The target is a DUF3887 domain-containing protein from Myroides. Its binding site spans strands bearing lysines and aromatic rings, along with neighbouring loops and short helices. The binder is an antibody Fv, numbered sequentially along each chain.

Target sequence: MKKNIYLLILILLGSIQGFSQDMTKMSDEEIIKKSKEIAFNYINTDSFFNNSRVDNDMIVKTKVFLIKKEDEILKGNSNYKEGDKLIYIAYYRIDITQIPQAVIYIRLKDSKLVSKMRGTDGMGLDL

Starting binder: VH: EVQLVQSGAEVKKPGASVKVSCKASGYSFRLYPHHWVRQAPGQGLEWIGGILPLLDDTKYRRKFQGRVTMTADTSTSTVYMELSSLRSEDTAVYYCTREGVLRGSFVFDYWGQGTLVTVSS VL: DVQVTQSPSSLSASVGDRVTITCRSSQSLLYRKENIQLSWYLHKPGKAPQLLIYGASNRASGVPDRFSGSGSGTDFTLTISSLQPEDFATYYCLQLFYYPSTFGQGTKVEIK

The predicted pose of the binder on its target:
């Protein structure tokens, strides 16, 4: 009897982990909102962005797009492949530069961060 | 293999418009900002503006605001610059260029061959 | 607007001479205390501009080692250590860190 409870708990934990974060079925508004929350938290907690933290007063630009074959071939990157949907999220200072301060790319199918950039790394998926 | 190939020379009358094209190949076109730079006879290089095709996001030098429109067609990997209300001082070679990043520094790393636009009555 | 000012506007030199061109920015081009946002270009009549130096001091791929850059913040120098006949061109510095992007006025190098 107690063994069945432990097995049920393990199944429930596996099921919870299996439900996460497929955004491909969400509305555009929901994708943007959730992705901005993920990006904001990541930029403000990850050491990669120690000198480029962001806040709510900055300009945020977003775009959902589909990875094309030329993107996969030219980059040689295993983090994404042709047919993946990503969202681009970029933070800009209002008053000073043409360069984004922080950029995050998130894959919609699993909400995983697939690329990041501080303003010194450029606009591409990989540098 | 990165290439930027521009449309041919144009002769225009004052008050007309010109649309110059720049076809990109060999890279993920829509993910890089593209810029237009011109050189009038006897003058230096002058930045006109830029576009990021992914966002259809543009910035124009203030003196061209209201006269210039930059667009991108991601299906053909082509950026366009249209300059309206042409004057004789708009006679120049117009270049498209790609904004790249090398070890954290932003540069214009690849350039089109240039397009001569002549404005004469 | 951030201005970048080049000196001299033109110069004449012989093959083998050391040539120095300066560029001064009205604002610091040091981004996030790490990266200098100044680049140098070579431009010959009838050709597209060509990137020579990025980040104030790094040679672009295929650029001969007689070209070197230095400086940080606001004051920058391009040096050609031994001028060659193919180095006849106009040289430009560029900042694209601040809106609007601005070139220096150019330095025409003429070979005697």
């Amino acid at each position: 009897m107690k063994k069945n409870i432990y097995l049920l708990i393990l199944i429930l934990l596996g099921s919870i982990q299996g439900f996460s974060q497929d955004m491909t079925k969400m509305s555009d508004e929901e994708i943007i909102k959730k992705s901005k929350e993920i990006a904001f938290n990541y930029i403000n907690t990850d050491s990669f962005f120690n000198n480029s933290r962001v806040d709510n007063d900055m300009i945020v630009k977003t775009k959902v797009f589909l990875i094309k074959k030329e993107d996969e071939i030219l980059k040689g990157n295993s983090n994404y492949k042709e047919g993946d949907k990503l969202i681009y999220i970029a933070y800009y200072r209002i008053d000073i530069t043409q360069i984004p301060q922080a950029v995050i790319y998130i894959r919609l199918k699993d909400s995983k961060l697939v690329s990041k950039m501080r303003g010194t790394d450029g606009m591409g998926l990989d540098l | 293999e990165v290439q930027l190939v521009q449309s041919g020379a144009e002769v225009k009358k004052p008050g007309a418009s010109v649309k110059v094209s720049c076809k990109a190949s060999g890279y993920s076109f829509r993910l890089y900002p593209h810029h237009w730079v011109r050189q009038a006879p006897g003058q230096g290089l002058e930045w006109i503006g830029g576009i990021l095709p992914l966002l259809d996001d543009t910035k124009y030098r203030r003196k061209f605001q209201g006269r210039v429109t930059m667009t991108a067609d991601t299906s053909t990997s082509t950026v366009y610059m249209e300059l309206s209300s042409l004057r004789s001082e708009d006679t120049a070679v117009y270049y498209c260029t790609r904004e790249g990043v090398l070890r954290g520094s932003f540069v214009f790393d690849y350039w089109g061959q240039g397009t001569l636009v002549t404005v004469s009555s | 607007d951030v201005q970048v000012t080049q000196s001299p506007s033109s110069l004449s030199a012989s093959v083998g001479d050391r040539v120095t061109i300066t560029c001064r920015s009205s604002q610091s081009l040091l981004y996030r205390k790490e990266n200098i946002q100044l680049s140098w270009y070579l431009h010959k009549p009838g050709k597209a501009p060509q990137l020579l130096i990025y980040g104030a001091s790094n040679r672009a791929s295929g650029v001969p080692d007689r070209f070197s850059g230095s400086g940080s913040g606001t004051d920058f120098t391009l040096t050609i250590s031994s001028l060659q006949p193919e180095d006849f061109a106009t040289y430009y510095c560029l900042q694209l860190f601040y809106y609007p992007s601005t070139f220096g006025q150019g330095t025409k190098v003429e070979i005697k």

All structures here are predicted, and the binding outcomes are computed from them rather than measured.

## Heavy L54Y + light R32M

Heavy Leu54 rests against target Lys63, Phe65 and Tyr88, while light Arg32 sits near the similarly charged target Arg118. In our computational screen, this pair is predicted to weaken binding greatly. No reliable pose emerges to explain why, and the starting design remains the baseline.

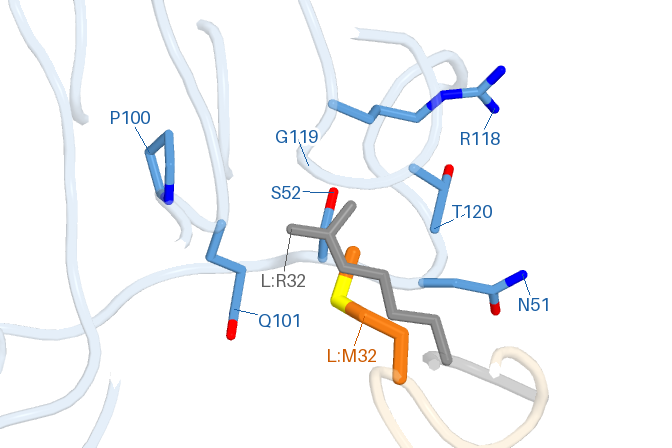
Light R32M near target Asn51, Ser52 and Arg118, with the old side chain gray, the new one orange and target residues blue. Here and below, any dashes link polar atoms that lie close in one sampled model; the discussion ignores those that don't recur across predictions.

## Heavy L54Y + heavy G104N

The same tyrosine now accompanies a replacement of heavy Gly104, which grazes target Thr120. Computed against the baseline, the outcome is strongly negative for binding. The pose is again uncertain. Suspicion falls on the shared tyrosine, perhaps too bulky for leucine's place.

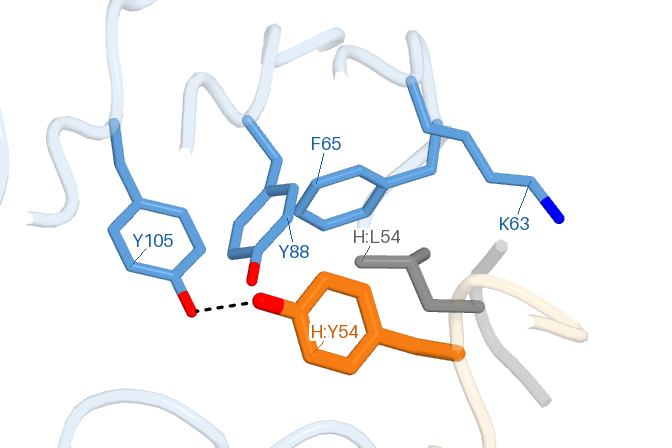
Heavy L54Y beside target Lys63, Phe65 and Tyr88.

## Heavy L31F + heavy F106Y

Heavy Leu31 touches target Phe65, and heavy Phe106 lies against Ile99, Gly119, Thr120 and Gly122. This design is predicted to bind better and becomes the baseline. Phe31 keeps target Phe65 and reaches Asp71 and Ile73, while Tyr106 hydrogen-bonds to the Gly119 backbone. The broader ring, the added hydroxyl or both could be helping.

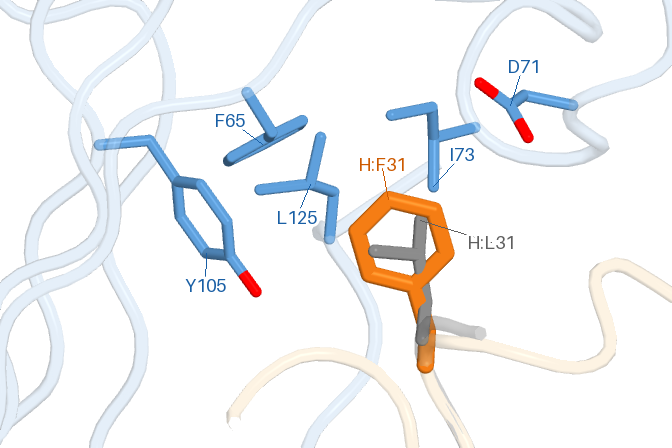
Heavy L31F with target Phe65, Asp71 and Ile73.

## Heavy L54D + light S101T

Heavy Leu54 covers the target's strands, and light Ser101 hydrogen-bonds to target Gln98. Against the baseline, this variant ranks far lower for predicted binding. The pose shifts, with Asp54 bonding to target Tyr105 and Thr101 only brushing Ile96. A carboxylate probably substitutes poorly for leucine against aromatic rings.

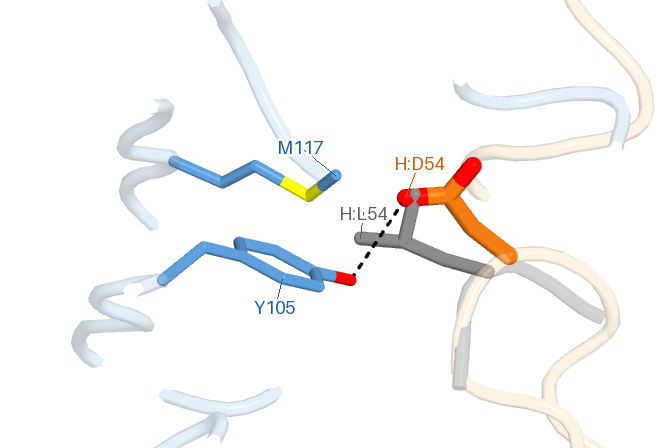
Heavy L54D near target Tyr105 and Met117, with the old binder laid onto the new pose.

## Heavy L54M + light Y31Q

Heavy Leu54 now changes alongside light Tyr31, which leans on target Ile99 and Thr120. With these replacements, the binder is expected to bind much less strongly. Met54 retains only target Phe65, and Gln31 makes no lasting contact. Hydrophobicity without leucine's branched shape may be insufficient, though either loss could matter.

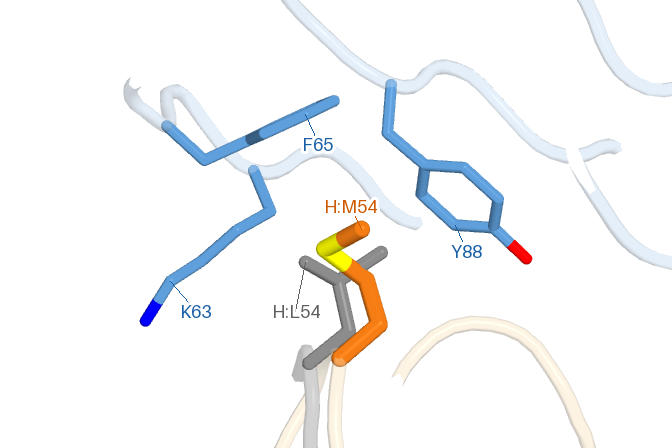
Heavy L54M facing target Lys63, Phe65 and Tyr88.

## Heavy Y32T + heavy L54K

Heavy Tyr32 has no consistent target partner, whereas heavy Leu54 occupies the patch around target Phe65. There is reason to expect much weaker binding from this pair. Lys54 forms a salt bridge with target Asp71 in a shifted pose, and Thr32 stays unengaged. The new charge may draw the binder away from a better fit.

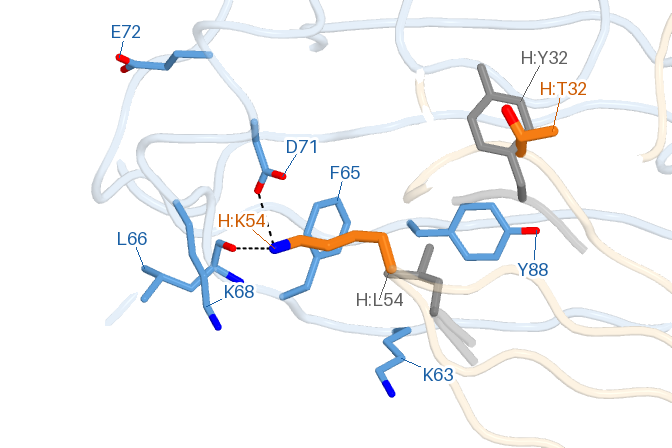
Heavy Y32T + heavy L54K with target Phe65, Leu66 and Asp71.

## Heavy E99V + light R32N

Heavy Glu99 skims target Gln98, and light Arg32 now hydrogen-bonds to target Ser52 and the Asn51 backbone. Our screen predicts stronger binding, so both replacements join the baseline. Val99 brushes target Met123, while Asn32 keeps the backbone bond. Shedding charges that lack salt-bridge partners on the target may make the interface easier to bury.

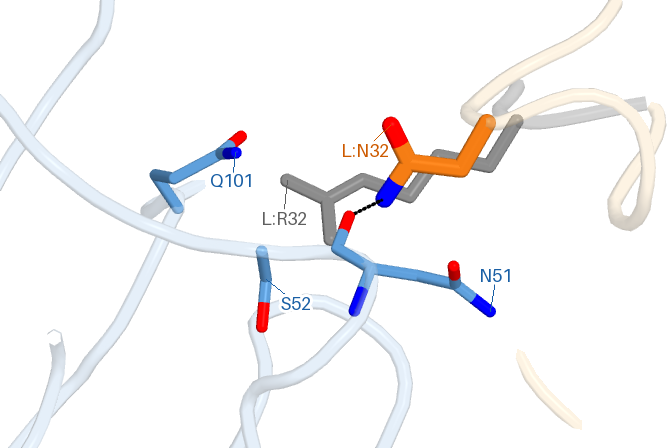
Light R32N beside target Asn51, Ser52 and Gln101.

## Heavy L52T + light Y31H

Heavy Leu52 just reaches target Tyr88. Light Tyr31 contacts target Ile99 and Thr120 and hydrogen-bonds to Gln101 and the Pro100 backbone. The computed outcome is about flat for binding, and the baseline stays. Both new residues touch the target only lightly, but light Asn32 gains a bond to Gln101, possibly compensating.

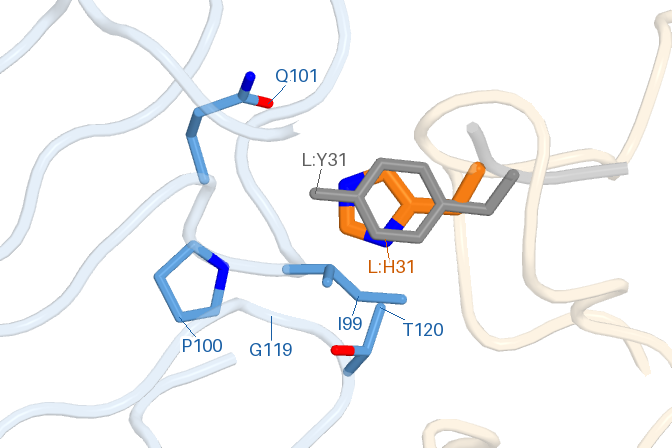
Light Y31H near target Ile99, Pro100 and Gln101.

## Heavy L54H + light F97Y

Heavy Leu54 sits on its strand patch, and light Phe97 meets target Ile96 and Ile99. This variant ranks below the baseline for predicted binding. His54 bonds to target Tyr105 but loses Lys63 and Tyr88, while Tyr97 makes a backbone bond with Gln98. The polar gains may not repay the lost packing.

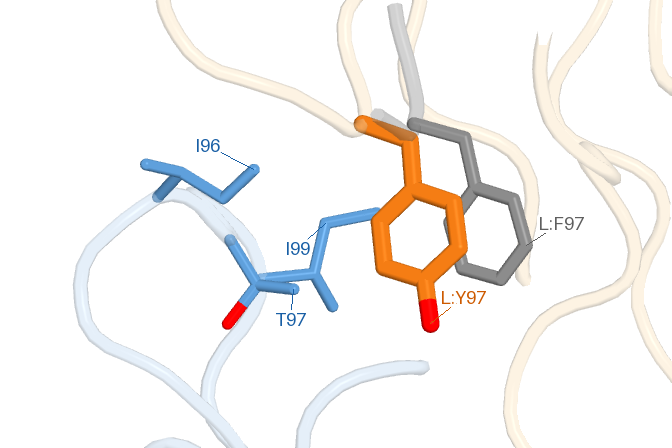
Light F97Y among target Ile96, Thr97 and Ile99.

## Light E34P + light N35G

In CDR-L1, Glu34 grazes target Asn51 and Asn35 rests on Thr120. Carrying both replacements, the binder is modelled to bind less strongly. Neither new residue holds a target contact, and light Tyr31 loses target Ile99. Rigid proline beside flexible glycine may reshape the loop.

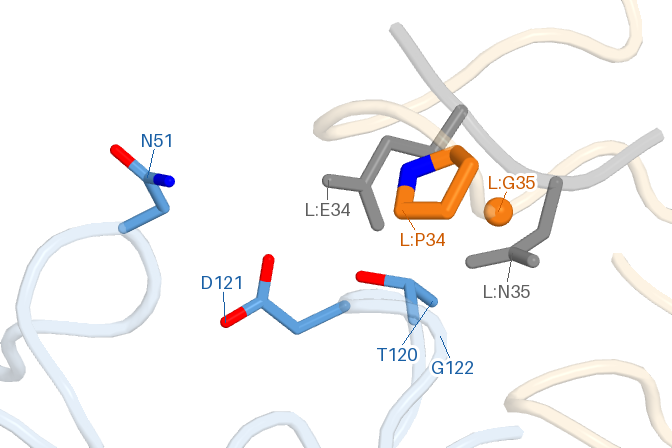
Light E34P + light N35G near target Asn51 and Thr120.

## Heavy P33N + heavy D57T

Heavy Pro33 touches target Met123, and heavy Asp57 forms a salt bridge with target Lys61. We expect binding to be about the same, so the baseline holds. In a shifted pose, Asn33 hydrogen-bonds to the target's Leu125 backbone and Thr57 to Asp126, plausibly offsetting the lost contacts.

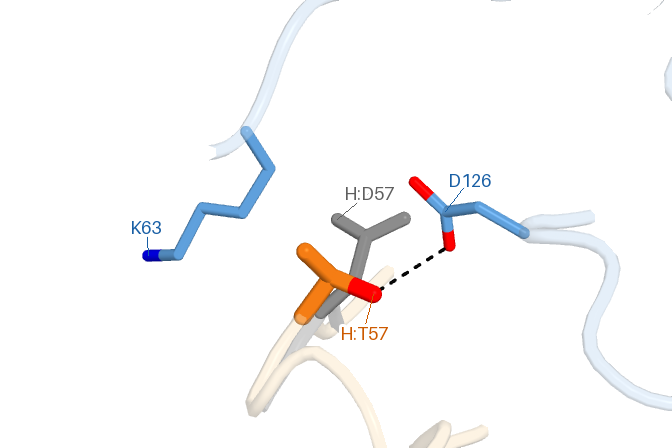
Heavy D57T near target Lys63 and Asp126, with the old binder laid onto the new pose.

## Heavy Y106Q + light Q37W

Heavy Tyr106 contacts target Ile99, Gly119 and Met123, and light Gln37 also meets Ile99. The screen predicts that this pair weakens binding. Both new residues touch Ile99, but the pose moves and the bond to Gly119 disappears. Losing tyrosine's ring or accommodating a large tryptophan could be responsible.

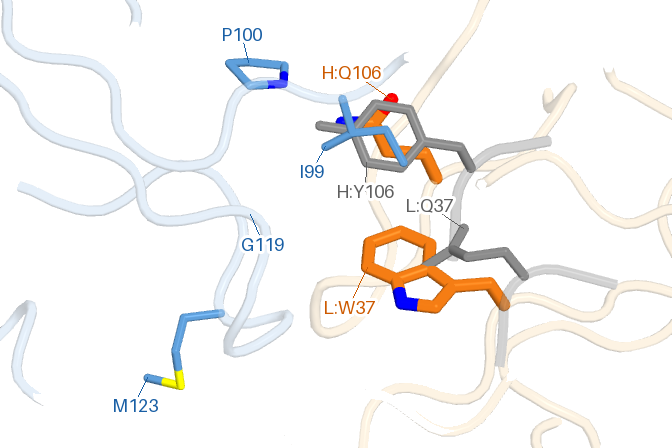
Heavy Y106Q + light Q37W with target Ile99, Gly119 and Met123.

## Heavy L52I + light Y98Q

Heavy Leu52 lightly touches target Tyr88, while light Tyr98 bonds through its backbone to target Gln98. The computed outcome is positive for binding, making this design the baseline. Light Gln98 keeps that bond and adds another to the target's Asp95 backbone, while Ile52 brushes Tyr92. The added bond may help, although neither replacement is tested alone.

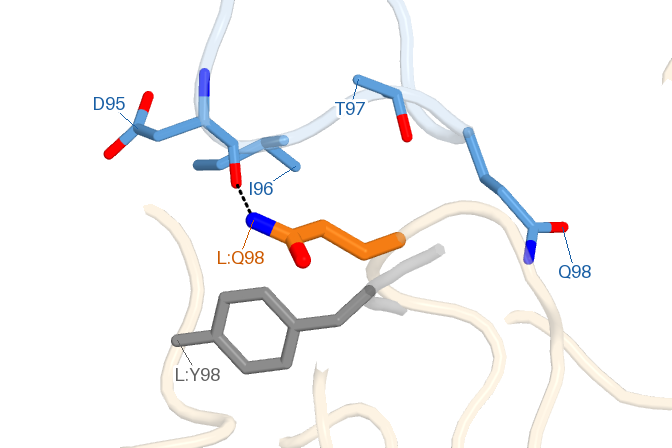
Light Y98Q alongside target Asp95, Ile96, Thr97 and Gln98.

## Heavy L55E + heavy G104L

Heavy Leu55 lies across target Lys61, Lys63 and Tyr88, and heavy Gly104 skims Thr120. Compared with the baseline, this design ranks lower for predicted binding. Glu55 hydrogen-bonds to target Tyr88 and Tyr92, while Leu104 meets Thr120 and heavy Val101 loses it. Burying a charge or crowding CDR-H3 may outweigh the gains.

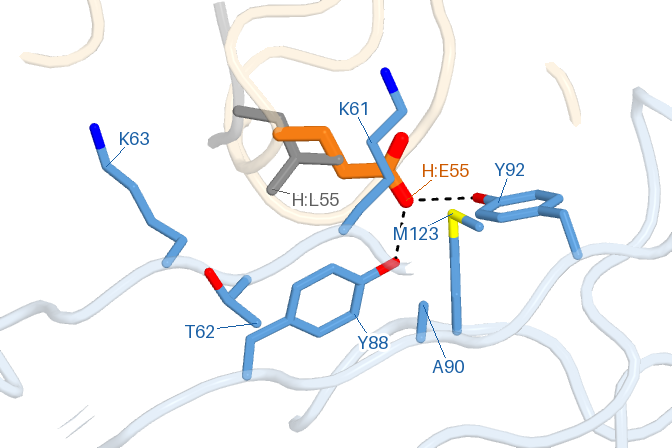
Heavy L55E among target Lys61, Lys63, Tyr88 and Tyr92.

## Heavy R30K + light Y31L

Heavy Arg30 pairs with target Asp71, touches Lys68 and bonds to the Leu66 backbone. Light Tyr31 combines packing and hydrogen bonds around target Ile99. This binder is predicted to bind about as strongly, leaving the baseline in place. Lys30 preserves the salt bridge and Leu31 still meets target Ile96 and Ile99, which may be enough.

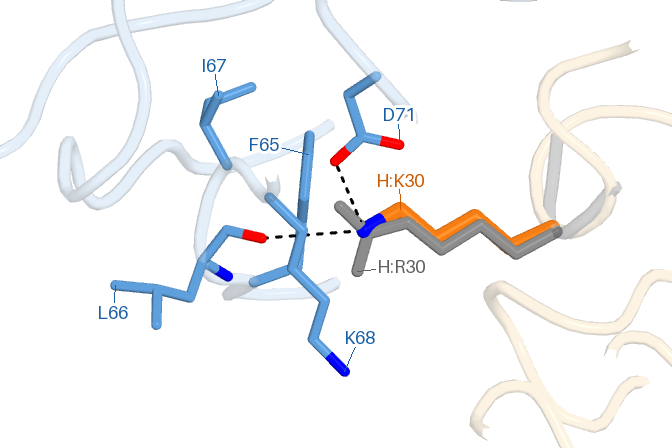
Heavy R30K near target Phe65, Lys68 and Asp71.

## Heavy P33W + light Q37W

Heavy Pro33 rests on target Met123, and light Gln37 on target Ile99. There is reason to expect far weaker binding with these tryptophans. Trp37 retains Ile99, but Trp33 scarcely reaches Met123, which heavy Tyr32 also loses. The large rings probably disturb the surrounding fit.

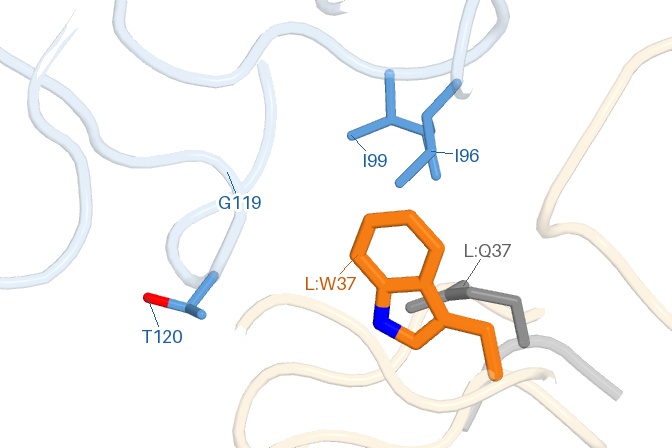
Light Q37W near target Ile96, Ile99 and Thr120.

## What the predictions favor

The best design carries heavy L31F + L52I + E99V + F106Y and light R32N + Y98Q. It ranks far above the start for predicted binding, with a confidently modelled interface.

Final binder: VH: EVQLVQSGAEVKKPGASVKVSCKASGYSFRFYPHHWVRQAPGQGLEWIGGIIPLLDDTKYRRKFQGRVTMTADTSTSTVYMELSSLRSEDTAVYYCTRVGVLRGSYVFDYWGQGTLVTVSS VL: DVQVTQSPSSLSASVGDRVTITCRSSQSLLYNKENIQLSWYLHKPGKAPQLLIYGASNRASGVPDRFSGSGSGTDFTLTISSLQPEDFATYYCLQLFQYPSTFGQGTKVEIK

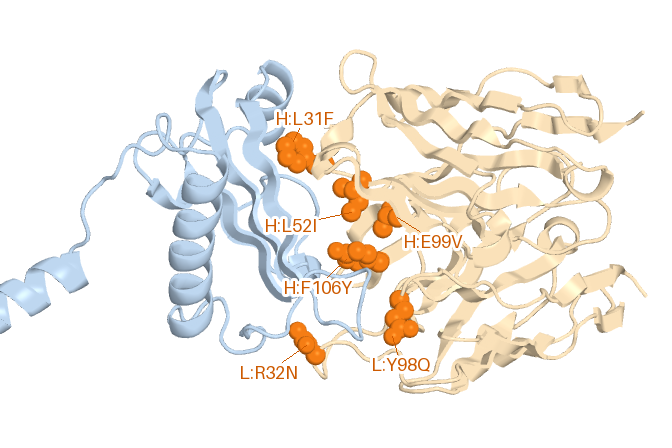
The whole final complex, with the target pale blue, the binder pale orange and side chains that differ from the start as orange spheres.

On the target's strands, the predictions favor leucines at heavy 54 and 55, covering Lys61, Lys63, Phe65 and Tyr88. Every design replacing Leu54 ranks lower, although each carries another replacement too. Nearby, they favor an aromatic ring at heavy 31 and accept arginine or lysine at heavy 30 opposite target Asp71.

Around target Ile99, Gly119 and Met123, the preferred combination is tyrosine at heavy 106 with compact, nonpolar valine at heavy 99. Neutral amides at light 32 and 98 suit the target backbone at Asn51 and Asp95. These preferences all come from paired replacements. Light 31 appears more forgiving, accepting histidine or leucine.

The predictions argue against charge at heavy 54 or 55, rings at heavy 54, tryptophan at heavy 33 or light 37, and proline with glycine at light 34 and 35. They favor new hydrogen bonds where the existing hydrophobic packing largely survives.